The target is deoxycytidine triphosphate deaminase.

Target sequence: MSVLSDKTIARLCNGDLPMIEPFFAESIKHAEDGHRIASYGVSSYGYDLRAAGEFKLFKGVPEGQAVDYKNITEDMFETVVGDKIIIPPHGFILTRSVEYVRIPRNVLALCIGKSTIARVGINCLCTPIEPEWEGHITFEFHNTLDQPNTFYANEGVLQLVFIEGDEPCITSYADRGGKYQGQGANIVLPKV

Starting binder sequence: MSRRGRRRFRDDDEMERYLRRRLRRFARRFRRGGYRNPREALEDFYYEVFGRYRLDDRDLQIMALKFKDYFPRFFSYEELLDFFRRRAR

Folding the sequences together gives this model.
């Protein structure tokens, strides 16, 4: 059982069904105009994913009602499209990875928040990505501050770490026909 | 040639799959030196999609987002969207 290195990650992204696409075989630390960004791309033992430039900002439900994950609708969110979003105090956003991922049957992927994002008081909510899952990853971020917080698209906001299993699993995510399999570029709301 | 030959994407999933395949090819060609600059890749991308599909403003937004996914270092989202809107009228 081992954590996949930059060499193995790059090998798995070479070919017609890459584990990560688009794939950057190096750590990208600068934007087009030369200013520094939170890095994305391959690292020594992981891959830093970018947030896409579309965000769903939670706006709430009518006064006197509670949020219910069994009854989530698009009108509870404001869609923001662009190179950044200002997350209001204590605000919650959904976004999706730029990258489409395809997790091999013998691999479990862990989502880890990046230090730069955490240091400004933005929580990253992380769940594992199971063998043979594929799609754009849904990201969930919470601004813990009582101040507005800037969140940029196309910068590294979350890191994947890949763990090779001890042996092939009997039942993968694809075998179960999981409800989030094959997520496209739209931000997917909770399903029951 | 015929305006009647273009259709809309059936849904966002069809569009996403189509754009991902096309942009992978354009990005590969760009890395191999097949374009003199990123604007040539952008023009090639736009006219390939526009030549096949009828596009509304949401489609143009998606195209801007997806192009930036594959060519993150050359244009802002606003520059891409303005480029597409001006050509789509």
């Amino acid at each position: 059982m081992s954590v996949l290195s930059d060499k193995t990650i790059a090998r798995l992204c070479n070919g017609d069904l890459p584990m990560i696409e688009p794939f950057f075989a190096e750590s990208i630390k600068h934007a087009e105009d030369g200013h520094r960004i939170a890095s994305y791309g391959v690292s020594s033992y992981g891959y830093d994913l970018r947030a896409a430039g579309e965000f769903k900002l939670f706006k709430g439900v009518p006064e006197g009602q509670a949020v219910d994950y069994k009854n989530i609708t698009e009108d509870m969110f404001e869609t923001v499209v662009g190179d950044k979003i200002i997350i209001p105090p204590h605000g919650f956003i959904l976004t999706r990875s730029v990258e489409y991922v395809r997790i091999p049957r013998n691999v479990l992927a862990l989502c880890i928040g990046k230090s730069t994002i955490a240091r400004v008081g933005i929580n990253c909510l992380c769940t594992p990505i199971e063998p043979e899952w594929e799609g754009h990853i849904t990201f969930e971020f919470h601004n813990t501050l009582d101040q507005p917080n800037t969140f940029y698209a196309n910068e590294g906001v979350l890191q994947l770490v890949f763990i090779e299993g001890d042996e092939p699993c009997i039942t993968s995510y694809a075998d179960r026909g999981g409800k989030y399999q094959g997520q496209g570029a739209n931000i997917v709301l909770p399903k029951v | 040639m015929s305006r009647r030959g273009r259709r809309r994407f059936r849904d966002d999933d069809e569009m996403e799959r189509y754009l991902r395949r096309r942009l992978r090819r354009f990005a590969r060609r760009f890395r191999r030196g097949g374009y003199r600059n990123p604007r040539e890749a952008l023009e090639d991308f736009y006219y390939e999609v526009f030549g096949r599909y009828r596009l509304d403003d949401r489609d143009l937004q998606i195209m801007a987002l997806k192009f930036k996914d594959y060519f993150p270092r050359f244009f802002s989202y606003e520059e891409l969207l303005d480029f597409f809107r001006r050509r789509a009228r």

All structures and effects described here, whether gains, losses or no change, were computed rather than measured.

## Mutant 1: p.Glu16Gly + p.Leu65Ile

In the binder's first helix, Glu16 hydrogen-bonded to the target's His136 and rested on Ala185. Binder Leu65, in the third helix, lay against target Gly53 and Val81.

Predicted binding was essentially unchanged, and the starting design was kept. Gly16 lost the hydrogen bond, while Ile65 kept leucine's contacts, suggesting that the bond was dispensable and a similar aliphatic side chain was tolerable here.

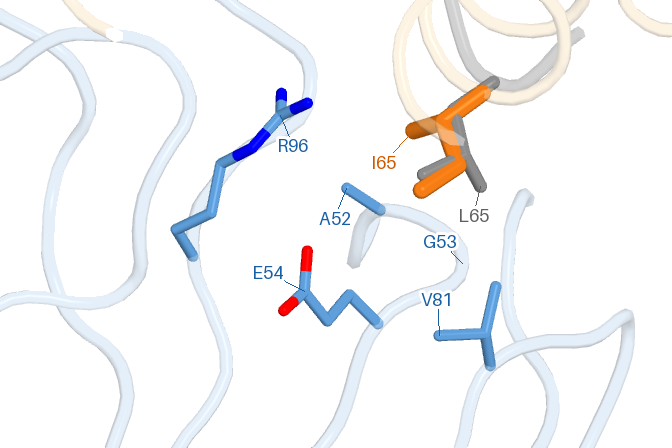
The p.Leu65Ile change near target Gly53 and Val81, with the old side chain gray, the new one orange and target residues blue. These views use one predicted model apiece and draw its polar contacts as dashes; only those that persist from model to model count as bonds in the text.

## Mutant 2: p.Glu16Gln + p.Tyr70Ser + p.Phe75Tyr

Besides Glu16, this altered binder Tyr70, which hydrogen-bonded to target Glu21 and leaned on Pro22, and Phe75, which grazed target Glu32.

Computed binding fell sharply, with no reliable placement of the binder. Since position 16 had tolerated glycine, I suspected Ser70, which lacks tyrosine's reach and ring.

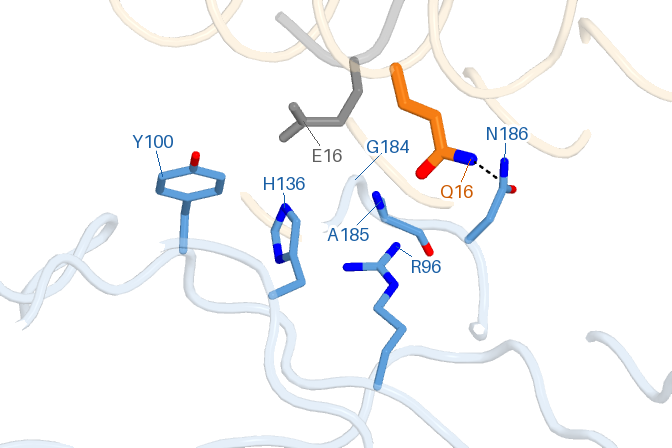
The p.Glu16Gln change near target His136 and Ala185.

## Mutant 3: p.Asp13Tyr + p.Asp69Leu + p.Glu78Lys

Binder Asp69, in the third helix, formed a salt bridge with target Arg96, touched Val98 and hydrogen-bonded through its backbone to Arg50. Binder Asp13 and Glu78 only brushed target Gly184 and Asp83, respectively.

Predicted binding was far weaker, and the pose became uncertain. Removing the carboxylate that paired with Arg96 was the likeliest cause, though it was not tested alone.

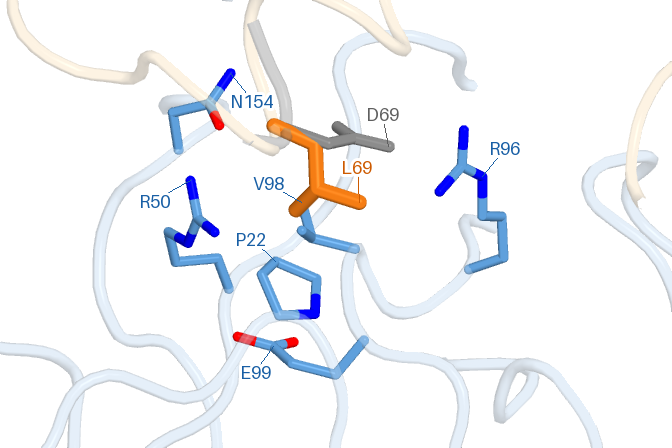
The p.Asp69Leu change, laid onto the earlier design's pose, near target Arg50, Arg96 and Val98.

## Mutant 4: p.Asp12Leu + p.Leu65Phe + p.Pro72Ile

Binder Asp12 hydrogen-bonded to target Asn186, Leu65 met target Gly53 and Val81, and Pro72, in the loop after the third helix, sat against target Phe24 and Arg50.

Computed binding dropped steeply, leaving no trustworthy complex. The lost hydrogen bond, crowding by phenylalanine or a loop loosened without its proline could each have contributed.

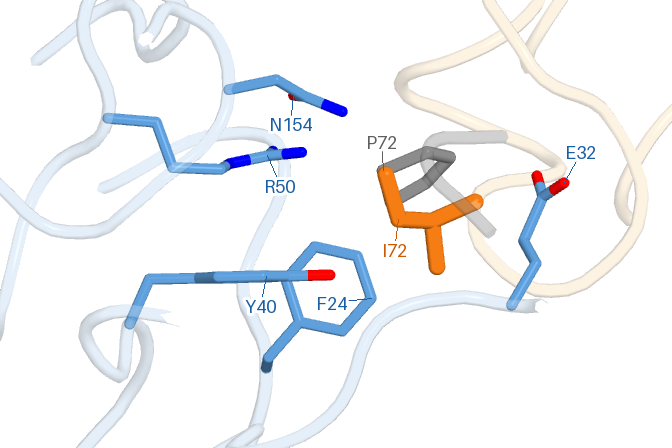
The p.Pro72Ile change near target Phe24 and Arg50.

## Mutant 5: p.Lys68Asn + p.Pro72Asn + p.Phe75Asn

Binder Lys68 paired with target Glu32 and touched Asn154. It was replaced along with the loop's Pro72, on target Phe24 and Arg50, and the peripheral Phe75.

The mutant had much weaker predicted binding and no dependable pose. The asparagines removed a charge and nonpolar surface, and may have unsettled the loop.

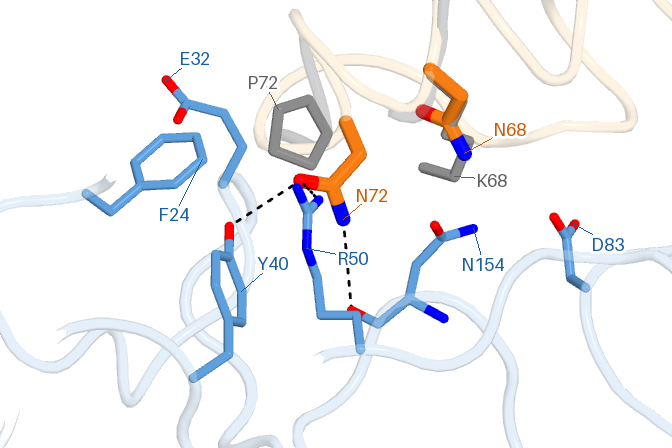
The p.Pro72Asn and p.Lys68Asn changes near target Phe24, Glu32, Arg50 and Asn154.

## Mutant 6: p.Asp13Glu + p.Met15Leu + p.Glu43Asp

Binder Asp13 skimmed target Gly184, while Met15 and Glu43, in the first and second helices, made no lasting target contact.

Computed binding held level, so the starting design stayed. The longer Glu13 hydrogen-bonded to the backbone of target Gly184, but binder Arg20 lost its salt bridge to target Glu21. These conservative, peripheral changes seemed to matter little.

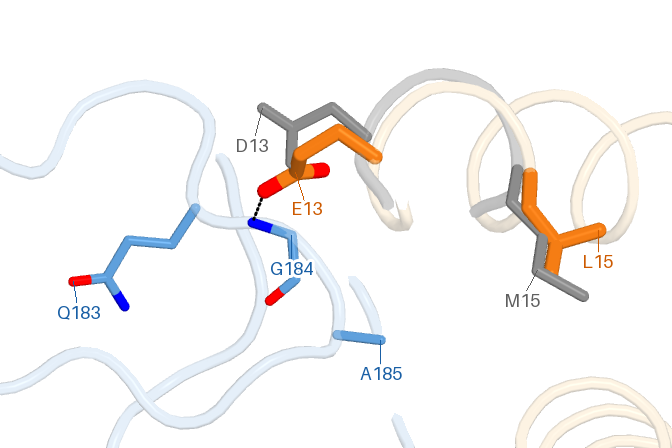
The p.Asp13Glu and p.Met15Leu changes, with target Gln183, Gly184 and Ala185.

## Mutant 7: p.Asp57Glu + p.Arg73Trp

Binder Asp57, in the third helix, had no steady partner on the target. Arg73, in the following loop, lay against target Glu32.

Predicted binding was stronger, and this became the best design so far. Trp73 spread across target Ala31, Glu32, Ile37 and Asn154 and hydrogen-bonded to Tyr40, while binder Pro72 shifted from target Phe24 and Arg50 to Asn154. Glu57 still made no steady contact, so the gain probably came from the indole, which offers a broad nonpolar face and a hydrogen-bond donor.

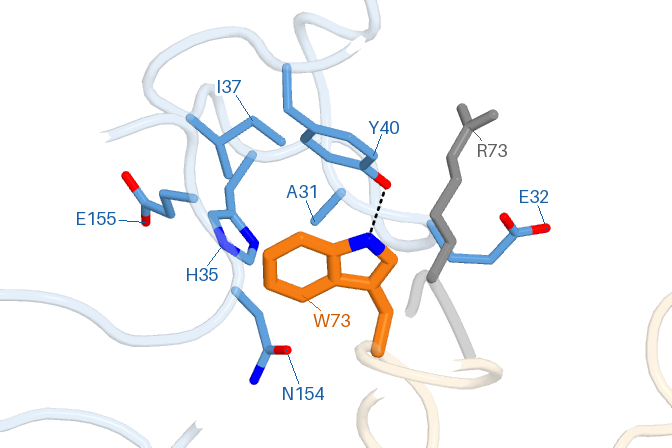
The p.Arg73Trp change among target Ala31, Glu32, Ile37, Tyr40 and Asn154.

## Mutant 8: p.Arg24Lys + p.Leu65Glu

In mutant 7, binder Arg24 formed a salt bridge with target Glu21, close to the like-charged Arg102. Binder Leu65 rested on target Gly53 and Glu54.

Computed binding went down heavily, and the binder could not be placed with confidence. Lysine preserved the charge at 24, whereas Glu65 would put an acid beside target Glu54, making it the more plausible cause.

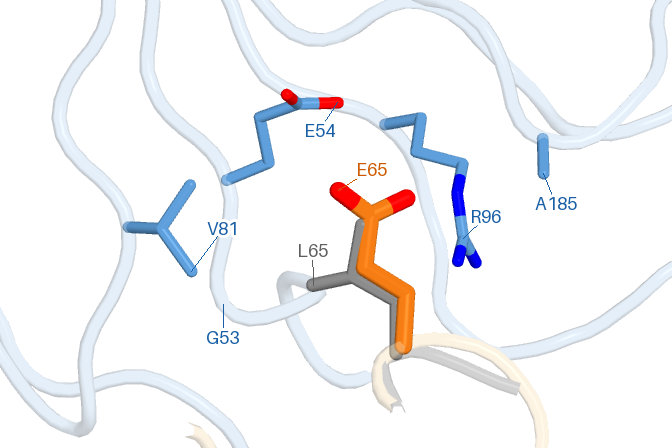
The p.Leu65Glu change, laid onto the earlier design's pose, near target Gly53, Glu54 and Val81.

## Mutant 9: p.Arg20Met + p.Arg58Ala + p.Asp69Gln

Binder Arg20 contacted target Glu21 and Tyr100 near Arg102. Binder Arg58 paired with target Glu54 and hydrogen-bonded to Asn186, and Asp69 paired with target Arg96.

Predicted binding weakened greatly, without a credible pose. Neither Ala58 nor Gln69 could form a salt bridge, which probably cost more than any relief of repulsion at position 20.

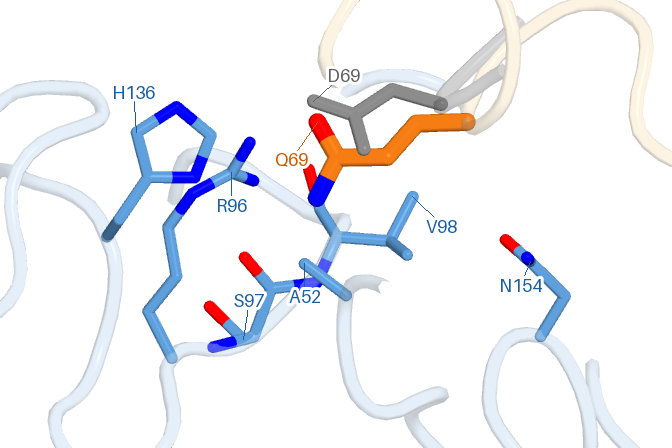
The p.Asp69Gln change, laid onto the earlier design's pose, near target Arg96 and Val98.

## Mutant 10: p.Asp12Glu + p.Phe74Tyr

Binder Asp12 hydrogen-bonded to target Asn186, and the loop residue Phe74 lay on target Glu32.

There was no appreciable shift in computed binding, and mutant 7 remained the best design so far. Both replacements kept those contacts, as their similar chemistry would suggest, although binder Tyr77 lost its hold on target Gly53.

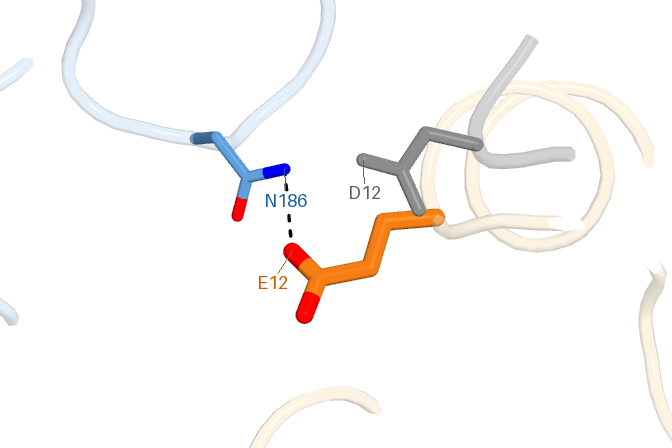
The p.Asp12Glu change beside target Asn186.

## Mutant 11: p.Trp73Ile + p.Tyr77Phe

Binder Trp73 covered the target patch around Ile37 and Tyr40. Tyr77, in the fourth helix, lay along target Gly53 and Val81 to Asp83, hydrogen-bonding to Asn154 and the Gly53 backbone.

Predicted binding was weaker. Ile73 scarcely reached the patch, and Phe77 stayed on target Val81 and Gly82 but lost the bonds to Gly53 and Asn154. Nonpolar character alone was apparently insufficient, though the two changes could not be separated.

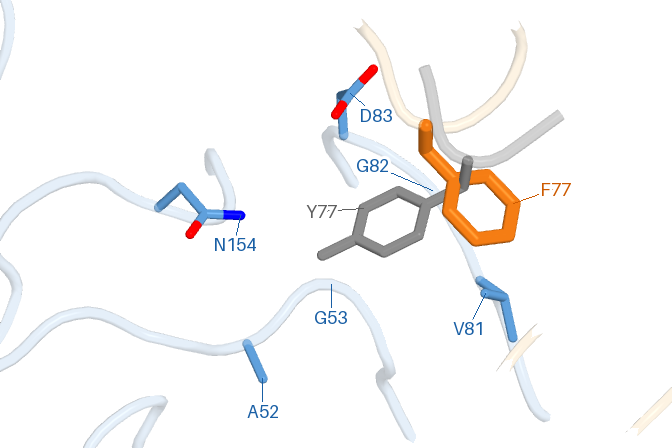
The p.Tyr77Phe change near target Gly53, Val81, Gly82 and Asn154.

## Mutant 12: p.Arg24Glu + p.Tyr70Leu

Both binder residues engaged target Glu21, Arg24 through a salt bridge and Tyr70 through a hydrogen bond. The tyrosine also touched target Pro22.

Computed binding went far down. Glu24 set a negative charge near Glu21, and Leu70 made no sustained contact. The target glutamate had thus lost its partners and gained a repulsive neighbor, a likely explanation.

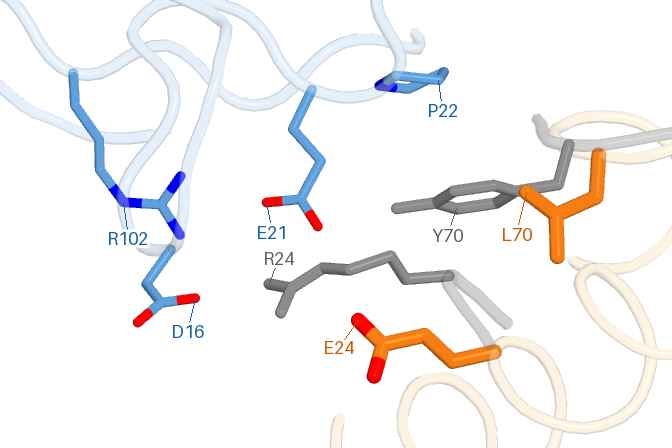
The p.Arg24Glu and p.Tyr70Leu changes near target Glu21, Pro22 and Arg102.

## Mutant 13: p.Ala27Leu + p.Lys66Phe + p.Phe74Tyr

Binder Ala27, in the first helix, had no stable target contact. Lys66, in the third, hydrogen-bonded to target His136 and touched Ala185, but sat near the positive Arg96. Binder Phe74 lay on target Glu32.

Computed binding went up, making this the best design so far. Phe66 kept the Ala185 contact, Leu27 just reached target Pro22 and Tyr74 stayed on Glu32. Binder Arg31 gained a hydrogen bond to the backbone of target Phe23, and Pro72 returned to target Phe24 and Arg50.

Removing the charge beside Arg96 may have outweighed losing the His136 bond. Tyr74 had brought no gain in mutant 10, which pointed toward Phe66 or Leu27 without isolating either.

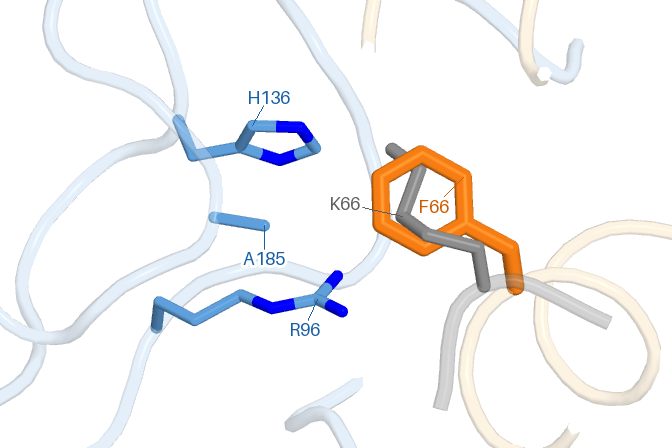
The p.Lys66Phe change near target Arg96, His136 and Ala185.

## Mutant 14: p.Arg28Thr + p.Arg58Thr + p.Ser76Arg

In mutant 13, binder Arg58 engaged target Glu54 and Asn186. Binder Arg28 and Ser76 made only glancing contact with target Gly15 and Asp83, respectively.

The changes weakened predicted binding. Neither threonine held on to the target, and Arg76 remained marginal at Asp83. Losing Arg58's salt bridge and hydrogen bond was the most evident cost, consistent with mutant 9.

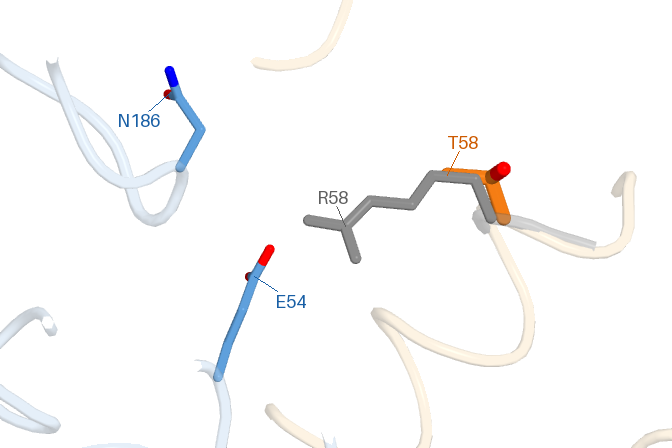
The p.Arg58Thr change near target Glu54 and Asn186.

## Mutant 15: p.Arg20Glu + p.Arg24Tyr + p.Tyr70Asn

Binder Arg20 rested on target Tyr100 near Arg102, while Arg24 and Tyr70 both held target Glu21.

Predicted binding was much weaker, and no convincing pose emerged. Glu20 might have complemented Arg102, but Tyr24 lacked the charge and Asn70 the reach to serve Glu21 as before, echoing mutant 12.

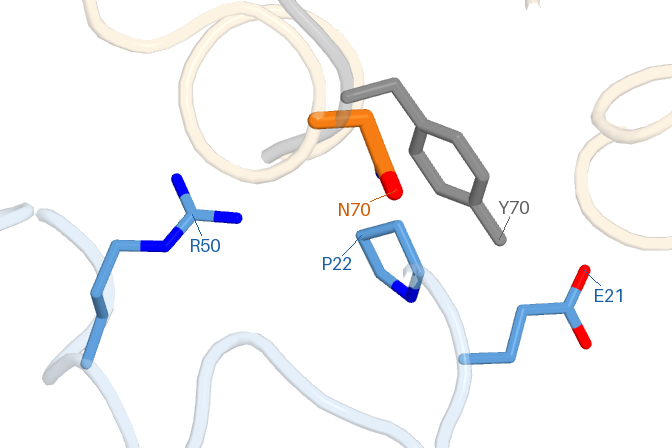
The p.Tyr70Asn change, laid onto the earlier design's pose, near target Glu21, Pro22 and Arg50.

## Mutant 16: p.Leu65Ile + p.Asp69Glu + p.Tyr77Trp

Binder Leu65 touched target Gly53 and Val81, Asp69 engaged target Arg50, Arg96 and Val98, and Tyr77 lay on target Val81 and Gly82, bonding through its backbone to Asp83.

Computed binding went down. Glu69 and Trp77 preserved those contacts, but Ile65 made only faint ones, and binder Pro72 left target Arg50. Since isoleucine had been tolerated in mutant 1, the larger neighbors may have shifted the fit. The contacts did not settle the cause.

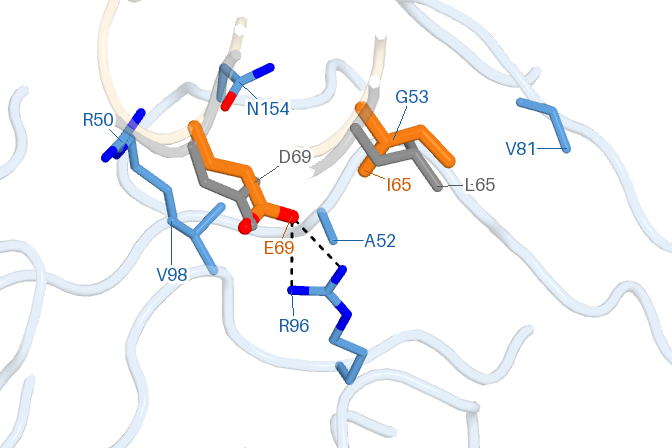
The p.Asp69Glu and p.Leu65Ile changes near target Arg50, Gly53, Val81, Arg96 and Val98.

## The resulting design

The best design overall was mutant 13, carrying p.Ala27Leu + p.Asp57Glu + p.Lys66Phe + p.Arg73Trp + p.Phe74Tyr. Its predicted binding was far stronger than the starting design's, with a confidently modelled interface.

Final binder sequence: MSRRGRRRFRDDDEMERYLRRRLRRFLRRFRRGGYRNPREALEDFYYEVFGRYRLDERDLQIMALFFKDYFPWYFSYEELLDFFRRRAR

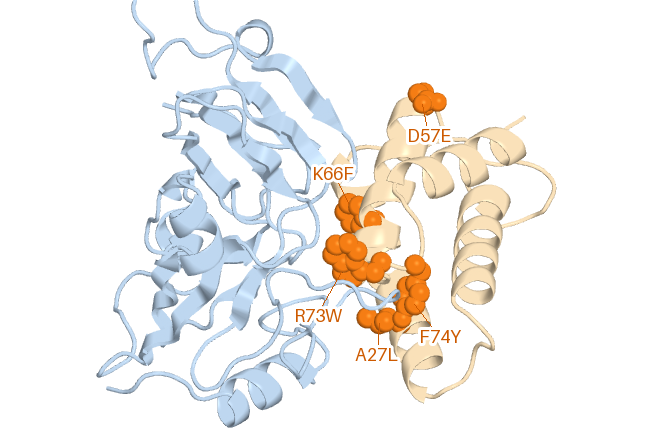
The final complex, with the target pale blue, the binder pale orange and side chains that differ from the start as orange spheres.

Although no change was tested alone, the predictions favored a binder that matched the target's charges: Asp69 against target Arg96, Arg58 against target Glu54, and Arg24 with Tyr70 around target Glu21. They also favored a large aromatic donor, tryptophan, at binder position 73, covering the target's Ile37 and Tyr40 patch. Binder Leu65 and Tyr77 near target Val81, Pro72 on target Phe24 and Arg50, and an uncharged Phe66 on target Ala185 completed the preferred surface.

Conservative changes at binder positions 12, 13, 15 and 43 made little computed difference. The predictions argued against neutralizing positions 58 or 69, shrinking Tyr70 or Trp73, replacing Pro72, and placing acids at 24 or 65, where they would face the target's own glutamates.